Student: The target is a yippee-like protein from Bilateria, possibly just one domain of it: QPRLTRGATFRSYLPRCHRTYSCVHCRAHLAKHDELISKSFQGSHGRAYLFNSVVNVGCGPAEQRLLLTGLHSVADIFCESCKTTLGWKYEQAFETSQKYKEGKYIIEMSHMVKDNGWD

The starting binder is an antibody Fv: VH: EVQLVESGAEVKKPGSSVKVSCKASGDDVDLDNLSWVRQAPGQGLEWMGGIFTPLGTTNYAQKFQGRVTITADESTSTAYMELSSLRSEDTAVYYCARRDPDPPVSKSPIGLRFVWGQGTTVTVSS VL: QSALTQPASVSGSLGQSVTISCTGSSSDIGGSRLVSWYQQHPGKAPNLMIYDTNRASGVSNRFSGSKSGNTASLTISGLQAEDEADYYCSSYKAPGAYVFGGGTKLTVL

Folding the sequences together gives this model.
């Protein structure tokens, strides 16, 4: 997928010395490992990672959901390039103990691969 | 799949300190919500404190404030609890317990990963 | 002085049902607090049985949890000898912070 010398490839926004994750389907860059907050989340397809920030990701509409940790507003997220479903974004957490998740992104491991900078 | 293994039993004198370790192993698991809970002989469970590793936030029960220090080393997936100024009433089994940051969604094939270590017996005697 | 109050002991006959209560403040039990139940046999570490109203993996459907107002309940139906143990409730307060009940000894007659 390298037609990649356009004004900075999606990879060129993530320095090559950084460990990165990419969409399993189309290899678009999604996140840097340095932005990983936790590996211990879970989605419908297994393990999921919580990231502080992501790239090349689109959001659907936010919806309120009552989780065991309280009321949350979440939006499903997808790869901008190939439109595959990736996970969700926490828009709001109404319990104070859960506010650390606000503005953060869940990507399910089944939807990403380790791409650059890994041994 | 997630396992917590604690360090071995300790015998200590009053006034000294003890440091118990708790190592997590398993596929793609962080320490996350890790608590230390003790149980004196014949007594119930007593929460001492915990750490939430993504934020580095610690919380301690008031009873132990000033005597307990909880730390974590994510590179080795190991948490530590150090209790200072030991007394005979600190004789207990010390457990670590770890939980995922969020309960899983209803469709998750993994389920809730909430596990306890095997316990570390600390005996404080002269 | 646990923040969560449990009866010190309960008993039931083989095949019967028992309910163990766990009462706390609205901030500890009511609302959206995540209440969990643990079973502990002598000499063993506790095991998670229930989180909120869900059974942990591998836990018999004889165990169920419920919550009403500021009281959470663990119900064990079809009592068996191996159910004789200590039972603890806990409430998740914040990342890295919990409160525990004082425990209930279940005797199976």
């Amino acid at each position: 997928q390298p037609r990649l010398t356009r004004g900075a490839t999606f990879r060129s926004y993530l320095p090559r010395c950084h460990r990165t994750y990419s969409c399993v389907h189309c290899r678009a860059h999604l996140a840097k490992h340095d932005e990983l907050i936790s590996k211990s989340f879970q989605g419908s397809h297994g393990r999921a990672y919580l990231f502080n920030s992501v790239v090349n990701v689109g959001c659907g509409p936010a919806e309120q959901r009552l989780l065991l940790t309280g009321l949350h507003s979440v939006a499903d997220i997808f790869c901008e390039s190939c439109k595959t479903t990736l996970g969700w974004k926490y828009e709001q957490a109404f319990e104070t103990s859960q506010k650390y998740k606000e503005g953060k992104y869940i990507i399910e491991m089944s939807h990403m691969v380790k791409d650059n900078g890994w041994d | 799949e997630v396992q917590l293994v604690e360090s071995g039993a300790e015998v200590k004198k009053p006034g000294s300190s003890v440091k118990v370790s708790c190592k997590a192993s398993g596929d793609d698991v962080d320490l996350d919500n890790l608590s230390w809970v003790r149980q004196a002989p014949g007594q119930g469970l007593e929460w001492m404190g915990g750490i939430f590793t993504p934020l580095g936030t610690t919380n301690y029960a008031q009873k132990f404030q000033g005597r307990v220090t909880i730390t974590a080393d994510e590179s080795t997936s190991t948490a530590y609890m150090e209790l200072s100024s030991l007394r005979s009433e600190d004789t207990a089994v010390y457990y670590c317990a770890r939980r995922d940051p969020d309960p899983p969604v209803s469709k998750s094939p993994i389920g809730l990963r909430f596990v306890w270590g095997q316990g570390t017996t600390v005996t404080v005697s002269s | 002085q646990s923040a969560l109050t449990q009866p010190a002991s309960v008993s039931g006959s083989l095949g019967q049902s028992v309910t163990i209560s766990c009462t706390g403040s609205s901030s500890d039990i009511g609302g959206s607090r995540l209440v969990s139940w643990y079973q502990q046999h002598p000499g063993k570490a506790p095991n998670l049985m229930i989180y909120d109203t869900n059974r942990a993996s591998g836990v018999s459907n004889r165990f169920s949890g419920s919550k009403s107002g500021n009281t959470a309940s663990l119900t064990i139906s079809g009592l068996q000898a191996e159910d004789e143990a200590d039972y603890y409730c806990s409430s998740y307060k914040a990342p890295g912070a919990y409160v525990f009940g004082g425990g209930t000894k279940l005797t199976v007659l």

Where does it sit?

Tutor: It lies across the target loops around Ser40 and Leu68, reaching a helical patch with Tyr100 and Lys101. All structures and changes in binding here are computed, with no measurement to confirm them. Binder residues carry VH or VL, other residues are the target's, and numbering is sequential along each chain. Each round edits the parent, the best design so far.

Student: What does VH Ser108→Arg/VL Ser32→Asp do?

Tutor: Predicted affinity falls sharply. VH Ser108 hydrogen-bonds to Gln42, whereas the arginine finds no lasting partner. The new VL aspartate sits near Glu95, where like charges probably repel, and the binder shifts. Either edit could be responsible.

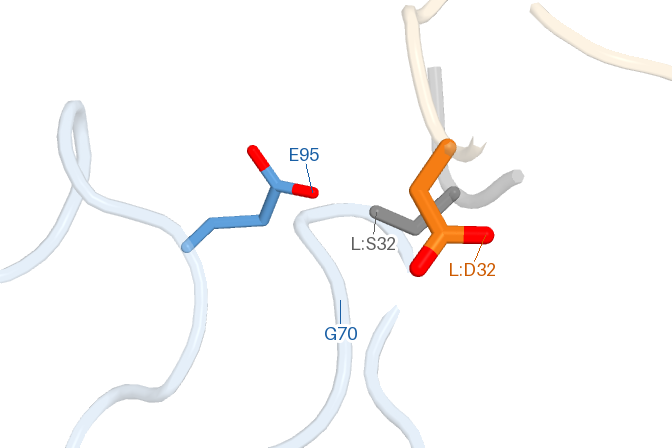
VL Ser32→Asp near target Gly70 and Glu95, with the old side chain gray, the new one orange and target residues blue. Each close-up shows one of several predicted models, with close polar atoms joined by dashes; the discussion ignores those that don't recur across predictions.

Student: And VL Ala94→Gln/VL Pro95→Tyr?

Tutor: The predicted effect is strongly negative. In the parent, the proline rests against Ser97 and the alanine grazes it. Two larger side chains may not fit there, but the variant cannot be placed reliably, so its contacts offer no explanation.

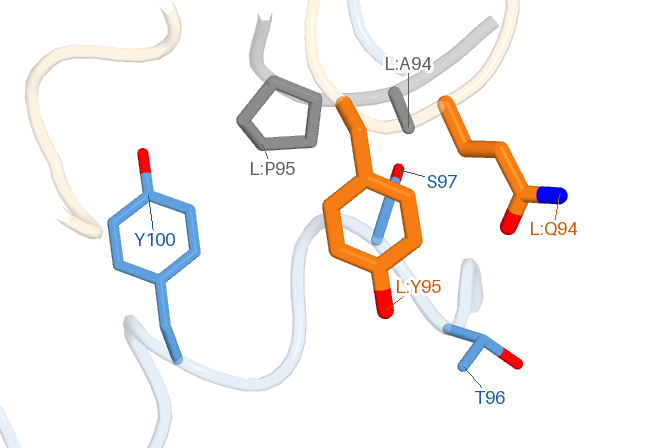
VL Ala94→Gln/VL Pro95→Tyr with target Thr96, Ser97 and Tyr100.

Student: What about VH Pro103→Gln/VL Pro95→Tyr?

Tutor: It is predicted to be very damaging. VH Pro103 lies against Leu68 and Thr69; the glutamine touches Gln42 and Leu68 and forms a backbone hydrogen bond with the latter. The tyrosine only brushes Thr96 and Ser97. The binder moves, separating VH Pro104 from Gln42 and VL Asp52 from Leu68.

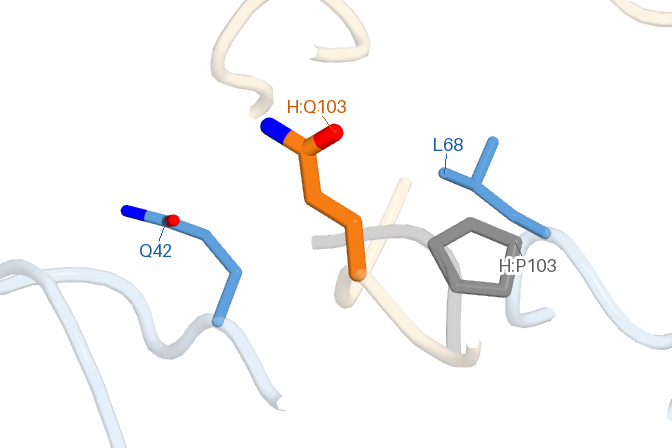
VH Pro103→Gln with target Gln42 and Leu68, the old binder overlaid on the new pose.

Student: How does VH Arg113→Asn/VL Pro95→Tyr fare?

Tutor: Predicted affinity is much lower. The arginine hydrogen-bonds to the backbone of Ser40, which the shorter asparagine apparently cannot reach. The tyrosine keeps contact with Ser97, but the binder shifts and VH Arg98 also loses its bond to Ser40. Tyrosine at VL 95 looks suspect by now, though it never appears alone.

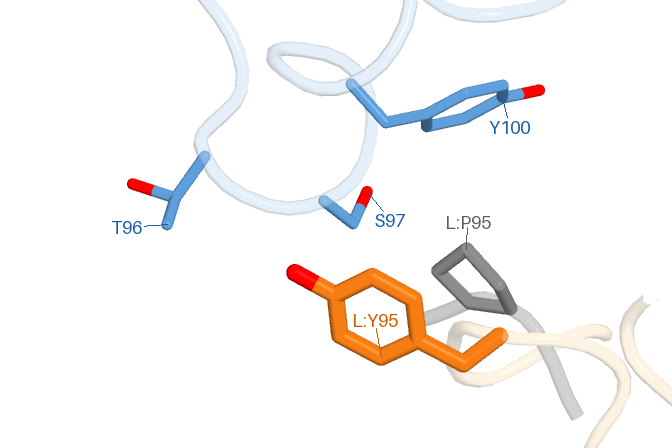
VL Pro95→Tyr with target Thr96, Ser97 and Tyr100.

Student: What happens with VH Asp100→Arg/VL Ala94→Gly?

Tutor: The pair is predicted to impair binding severely. The aspartate sits against Ser40 and hydrogen-bonds to Gln42, while the alanine contributes little contact. An arginine might be unwelcome near the positive Lys39 and Arg47, but that is a guess, as the variant has no dependable pose.

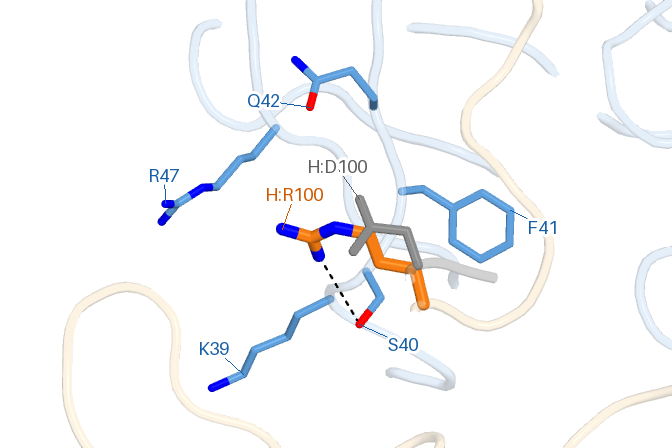
VH Asp100→Arg with target Lys39, Ser40, Phe41, Gln42 and Arg47.

Student: And VH Asp32→Pro/VL Leu34→Tyr?

Tutor: Predicted affinity falls steeply. The aspartate hydrogen-bonds to Ser38 and Ser40; proline still touches Ser40, but its ring cannot accept those bonds. The tyrosine meets Leu68 as the leucine does. The lost polar contacts are a plausible cause, though the tyrosine may contribute.

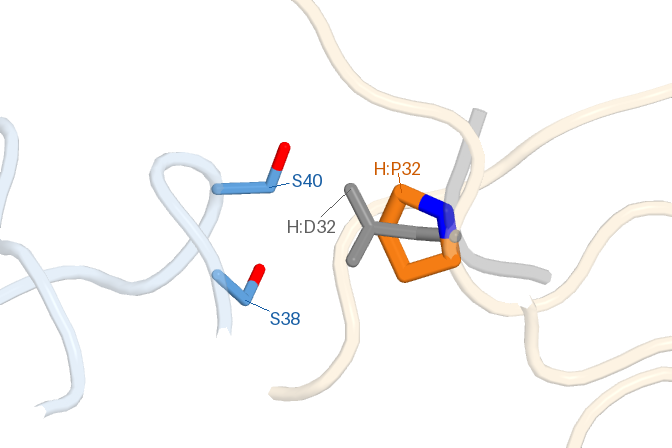
VH Asp32→Pro with target Ser38 and Ser40.

Student: What comes of VH Asp28→Trp/VH Ile110→Asn?

Tutor: A large negative effect is predicted, so the starting design remains the parent. Tryptophan spreads over Lys39, Arg47, Tyr49 and Met109 but gives up the aspartate's hydrogen bond to Tyr49. Asparagine gains a bond to Gln42 while losing the isoleucine's contact with Gly46 and Arg47. New contacts need not repay the ones they replace.

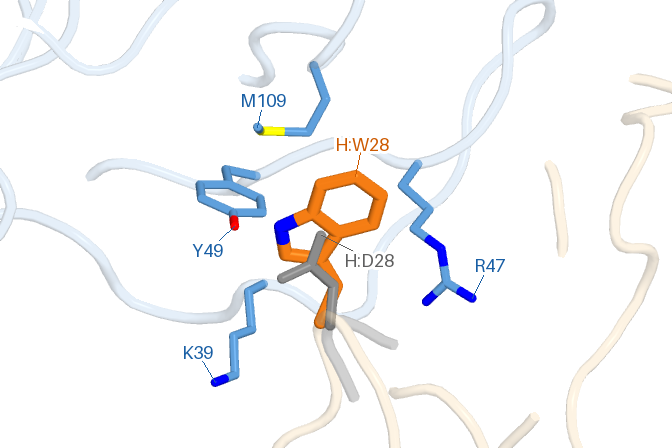
VH Asp28→Trp with target Lys39, Arg47, Tyr49 and Met109.

Student: How about VH Pro103→Gly/VH Gly111→Lys?

Tutor: This is predicted to improve binding, and both edits enter the parent. Unlike proline, glycine has a backbone NH, and it hydrogen-bonds to the backbone of Leu68. Next door, VH Asp102 gains a backbone bond with Gln42 and contact with Leu67. The lysine keeps the existing backbone bond to Gln42. Glutamine at VH 103 also bonds to Leu68, in a losing pair, so that bond is no guarantee. Glycine's flexibility may help the loop settle, but neither edit is isolated.

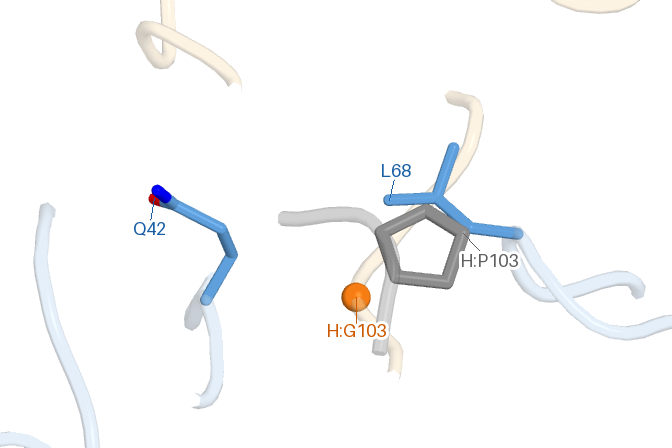
VH Pro103→Gly with target Gln42 and Leu68, the old binder overlaid on the new pose.

Student: From that parent, what does VH Asp102→Tyr/VH Arg113→Lys do?

Tutor: Predicted affinity is far lower. VH Asp102 forms a salt bridge with Lys101 and hydrogen bonds to Thr69, Tyr90 and the backbones of Gln42, Leu68 and Thr69. Tyrosine loses all of these and simply leans on Phe41 and Thr69. Lysine retains the arginine's charge but neither its bond to Ser40 nor its contact with Arg47.

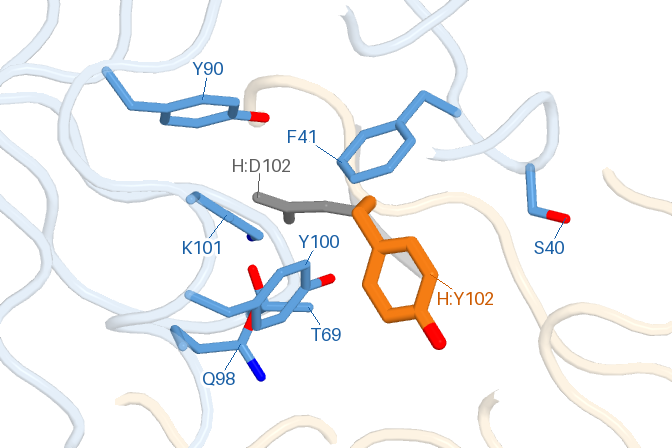
VH Asp102→Tyr with target Ser40, Phe41, Thr69, Tyr90, Gln98, Tyr100 and Lys101.

Student: And VL Leu34→Tyr/VL Tyr92→Gly?

Tutor: The predicted effect is negative, though less so than in the previous round. Either residue at VL 34 touches Leu68, but glycine removes the ring that rests on Thr69. VL Ser32 also loses its contact with Gly70 and its bond to Glu95, suggesting a looser VL fit.

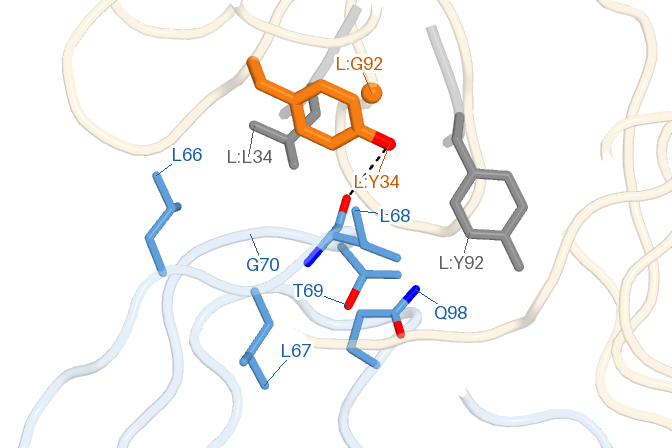
VL Leu34→Tyr/VL Tyr92→Gly with target Leu66, Leu67, Leu68, Thr69, Gly70 and Gln98.

Student: What about VH Asp102→Glu/VL Ser32→Val?

Tutor: It is predicted to be highly damaging. Glutamate keeps the salt bridge and the bonds to Thr69 and Tyr90, but loses those to the Gln42 and Leu68 backbones, and VH Gly103 loses its bond too. The extra methylene may displace the loop. Valine, lacking a hydroxyl, also forfeits the serine's bonds to Leu71 and Glu95, so the cost may be shared.

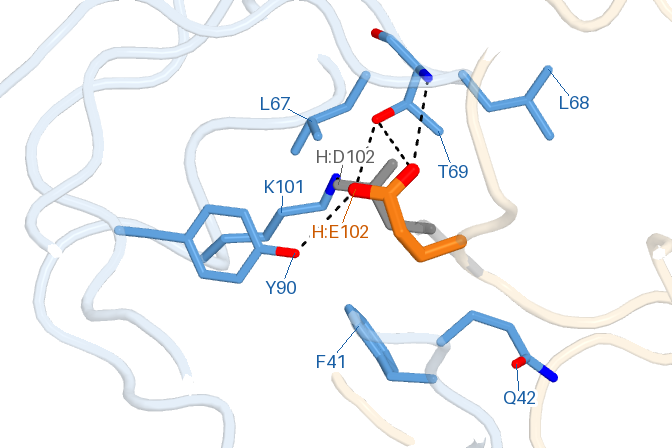
VH Asp102→Glu with target Phe41, Gln42, Leu67, Leu68, Thr69, Tyr90 and Lys101.

Student: How does VH Val105→Ile/VL Arg33→Lys fare?

Tutor: Predicted affinity rises, and this becomes the parent. Isoleucine lies along Leu66, Leu67 and Leu68 just as valine does, and lysine preserves the salt bridge with Glu95. An extra carbon may cover those leucines better, but the contacts change too little to explain the gain or assign it.

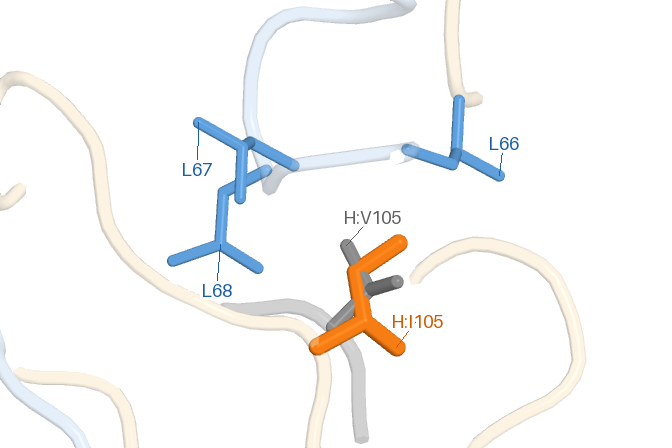
VH Val105→Ile with target Leu66, Leu67 and Leu68.

Student: What happens with VH Arg99→Ser/VH Asp102→Lys?

Tutor: These edits are predicted to impair binding greatly. The arginine only skims Leu68 and Thr69, and serine makes no stable contact. Lysine touches Ser40 and Phe41 but loses the aspartate's whole polar network. A positive charge probably suits a site containing Lys101 poorly.

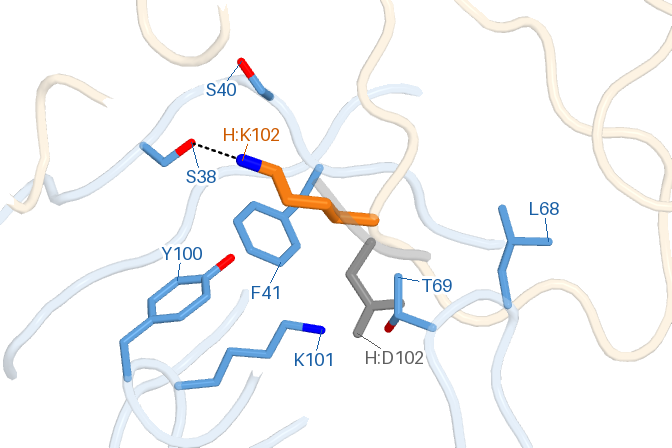
VH Asp102→Lys with target Ser38, Ser40, Phe41, Leu68, Thr69, Tyr100 and Lys101.

Student: And VH Asp102→Val/VH Lys111→Leu?

Tutor: Predicted affinity falls a long way. Valine's side chain can make neither hydrogen bonds nor a salt bridge, and it hardly meets the target. At VH 111, lysine and leucine both merely graze Gln42, so losing the aspartate seems the likelier cause.

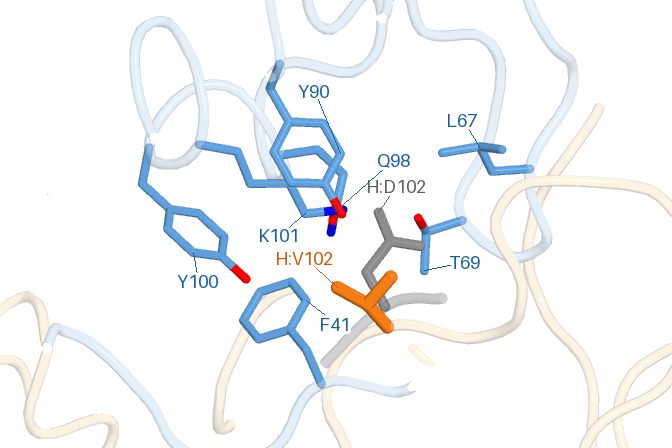
VH Asp102→Val with target Phe41, Leu67, Thr69, Tyr90, Gln98, Tyr100 and Lys101.

Student: What does VL Tyr92→Met/VL Pro95→Val do?

Tutor: Its predicted effect is strongly negative, and the parent stands. Methionine keeps the contact with Thr69, and valine rests on Ser97, which the proline now only brushes. Those contacts do not explain the drop. The cost may be indirect, as VL Lys93 loses its backbone bond to Ser97 and VH Asp30 its backbone bond to Ser40.

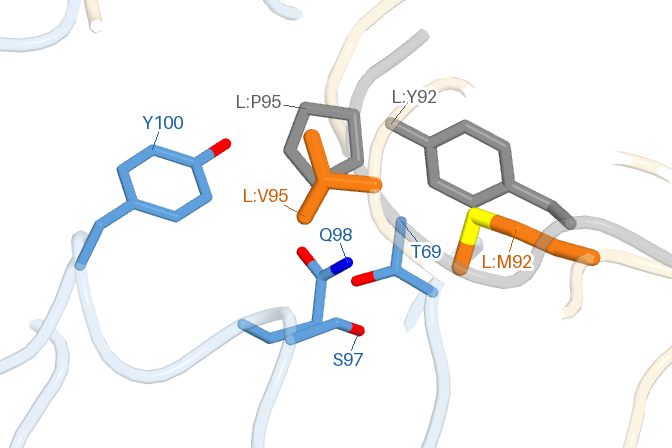
VL Tyr92→Met/VL Pro95→Val with target Thr69, Ser97, Gln98 and Tyr100.

Student: Which design is best overall?

Tutor: The one carrying VH Pro103→Gly/VH Val105→Ile/VH Gly111→Lys/VL Arg33→Lys, whose predicted affinity is much higher than the starting design's: VH: EVQLVESGAEVKKPGSSVKVSCKASGDDVDLDNLSWVRQAPGQGLEWMGGIFTPLGTTNYAQKFQGRVTITADESTSTAYMELSSLRSEDTAVYYCARRDPDGPISKSPIKLRFVWGQGTTVTVSS VL: QSALTQPASVSGSLGQSVTISCTGSSSDIGGSKLVSWYQQHPGKAPNLMIYDTNRASGVSNRFSGSKSGNTASLTISGLQAEDEADYYCSSYKAPGAYVFGGGTKLTVL

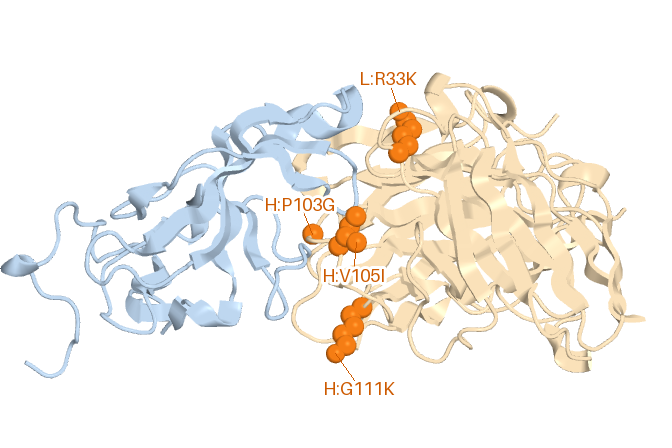
The whole final complex, with the target pale blue, the binder pale orange and side chains that differ from the start as orange spheres.

Student: So what does this target want from a binder?

Tutor: The predictions favor, above all, a short acidic side chain at VH 102, linking Thr69, Tyr90 and Lys101. Every pair that replaces this aspartate fares far worse, even with glutamate. Beside it, they favor a loop that bonds to the Leu68 backbone and covers the leucine patch, with glycine at VH 103 and isoleucine at VH 105, although each arrives with a partner edit.

Around that core, they favor keeping the aspartates at VH 28, 30 and 32 against Tyr49 and the Ser38 to Ser40 stretch, and arginine at VH 113 for the Ser40 backbone. On the other side, the preferred design has small, polar VL Ser32 and positive VL Lys33 facing Glu95, with VL Leu34 on Leu68 and VL Tyr92 on Thr69.

Since all edits come in pairs, the warnings are inferences: avoid an acid beside Glu95, larger replacements for VL Pro95, and trading established hydrogen bonds for bulk.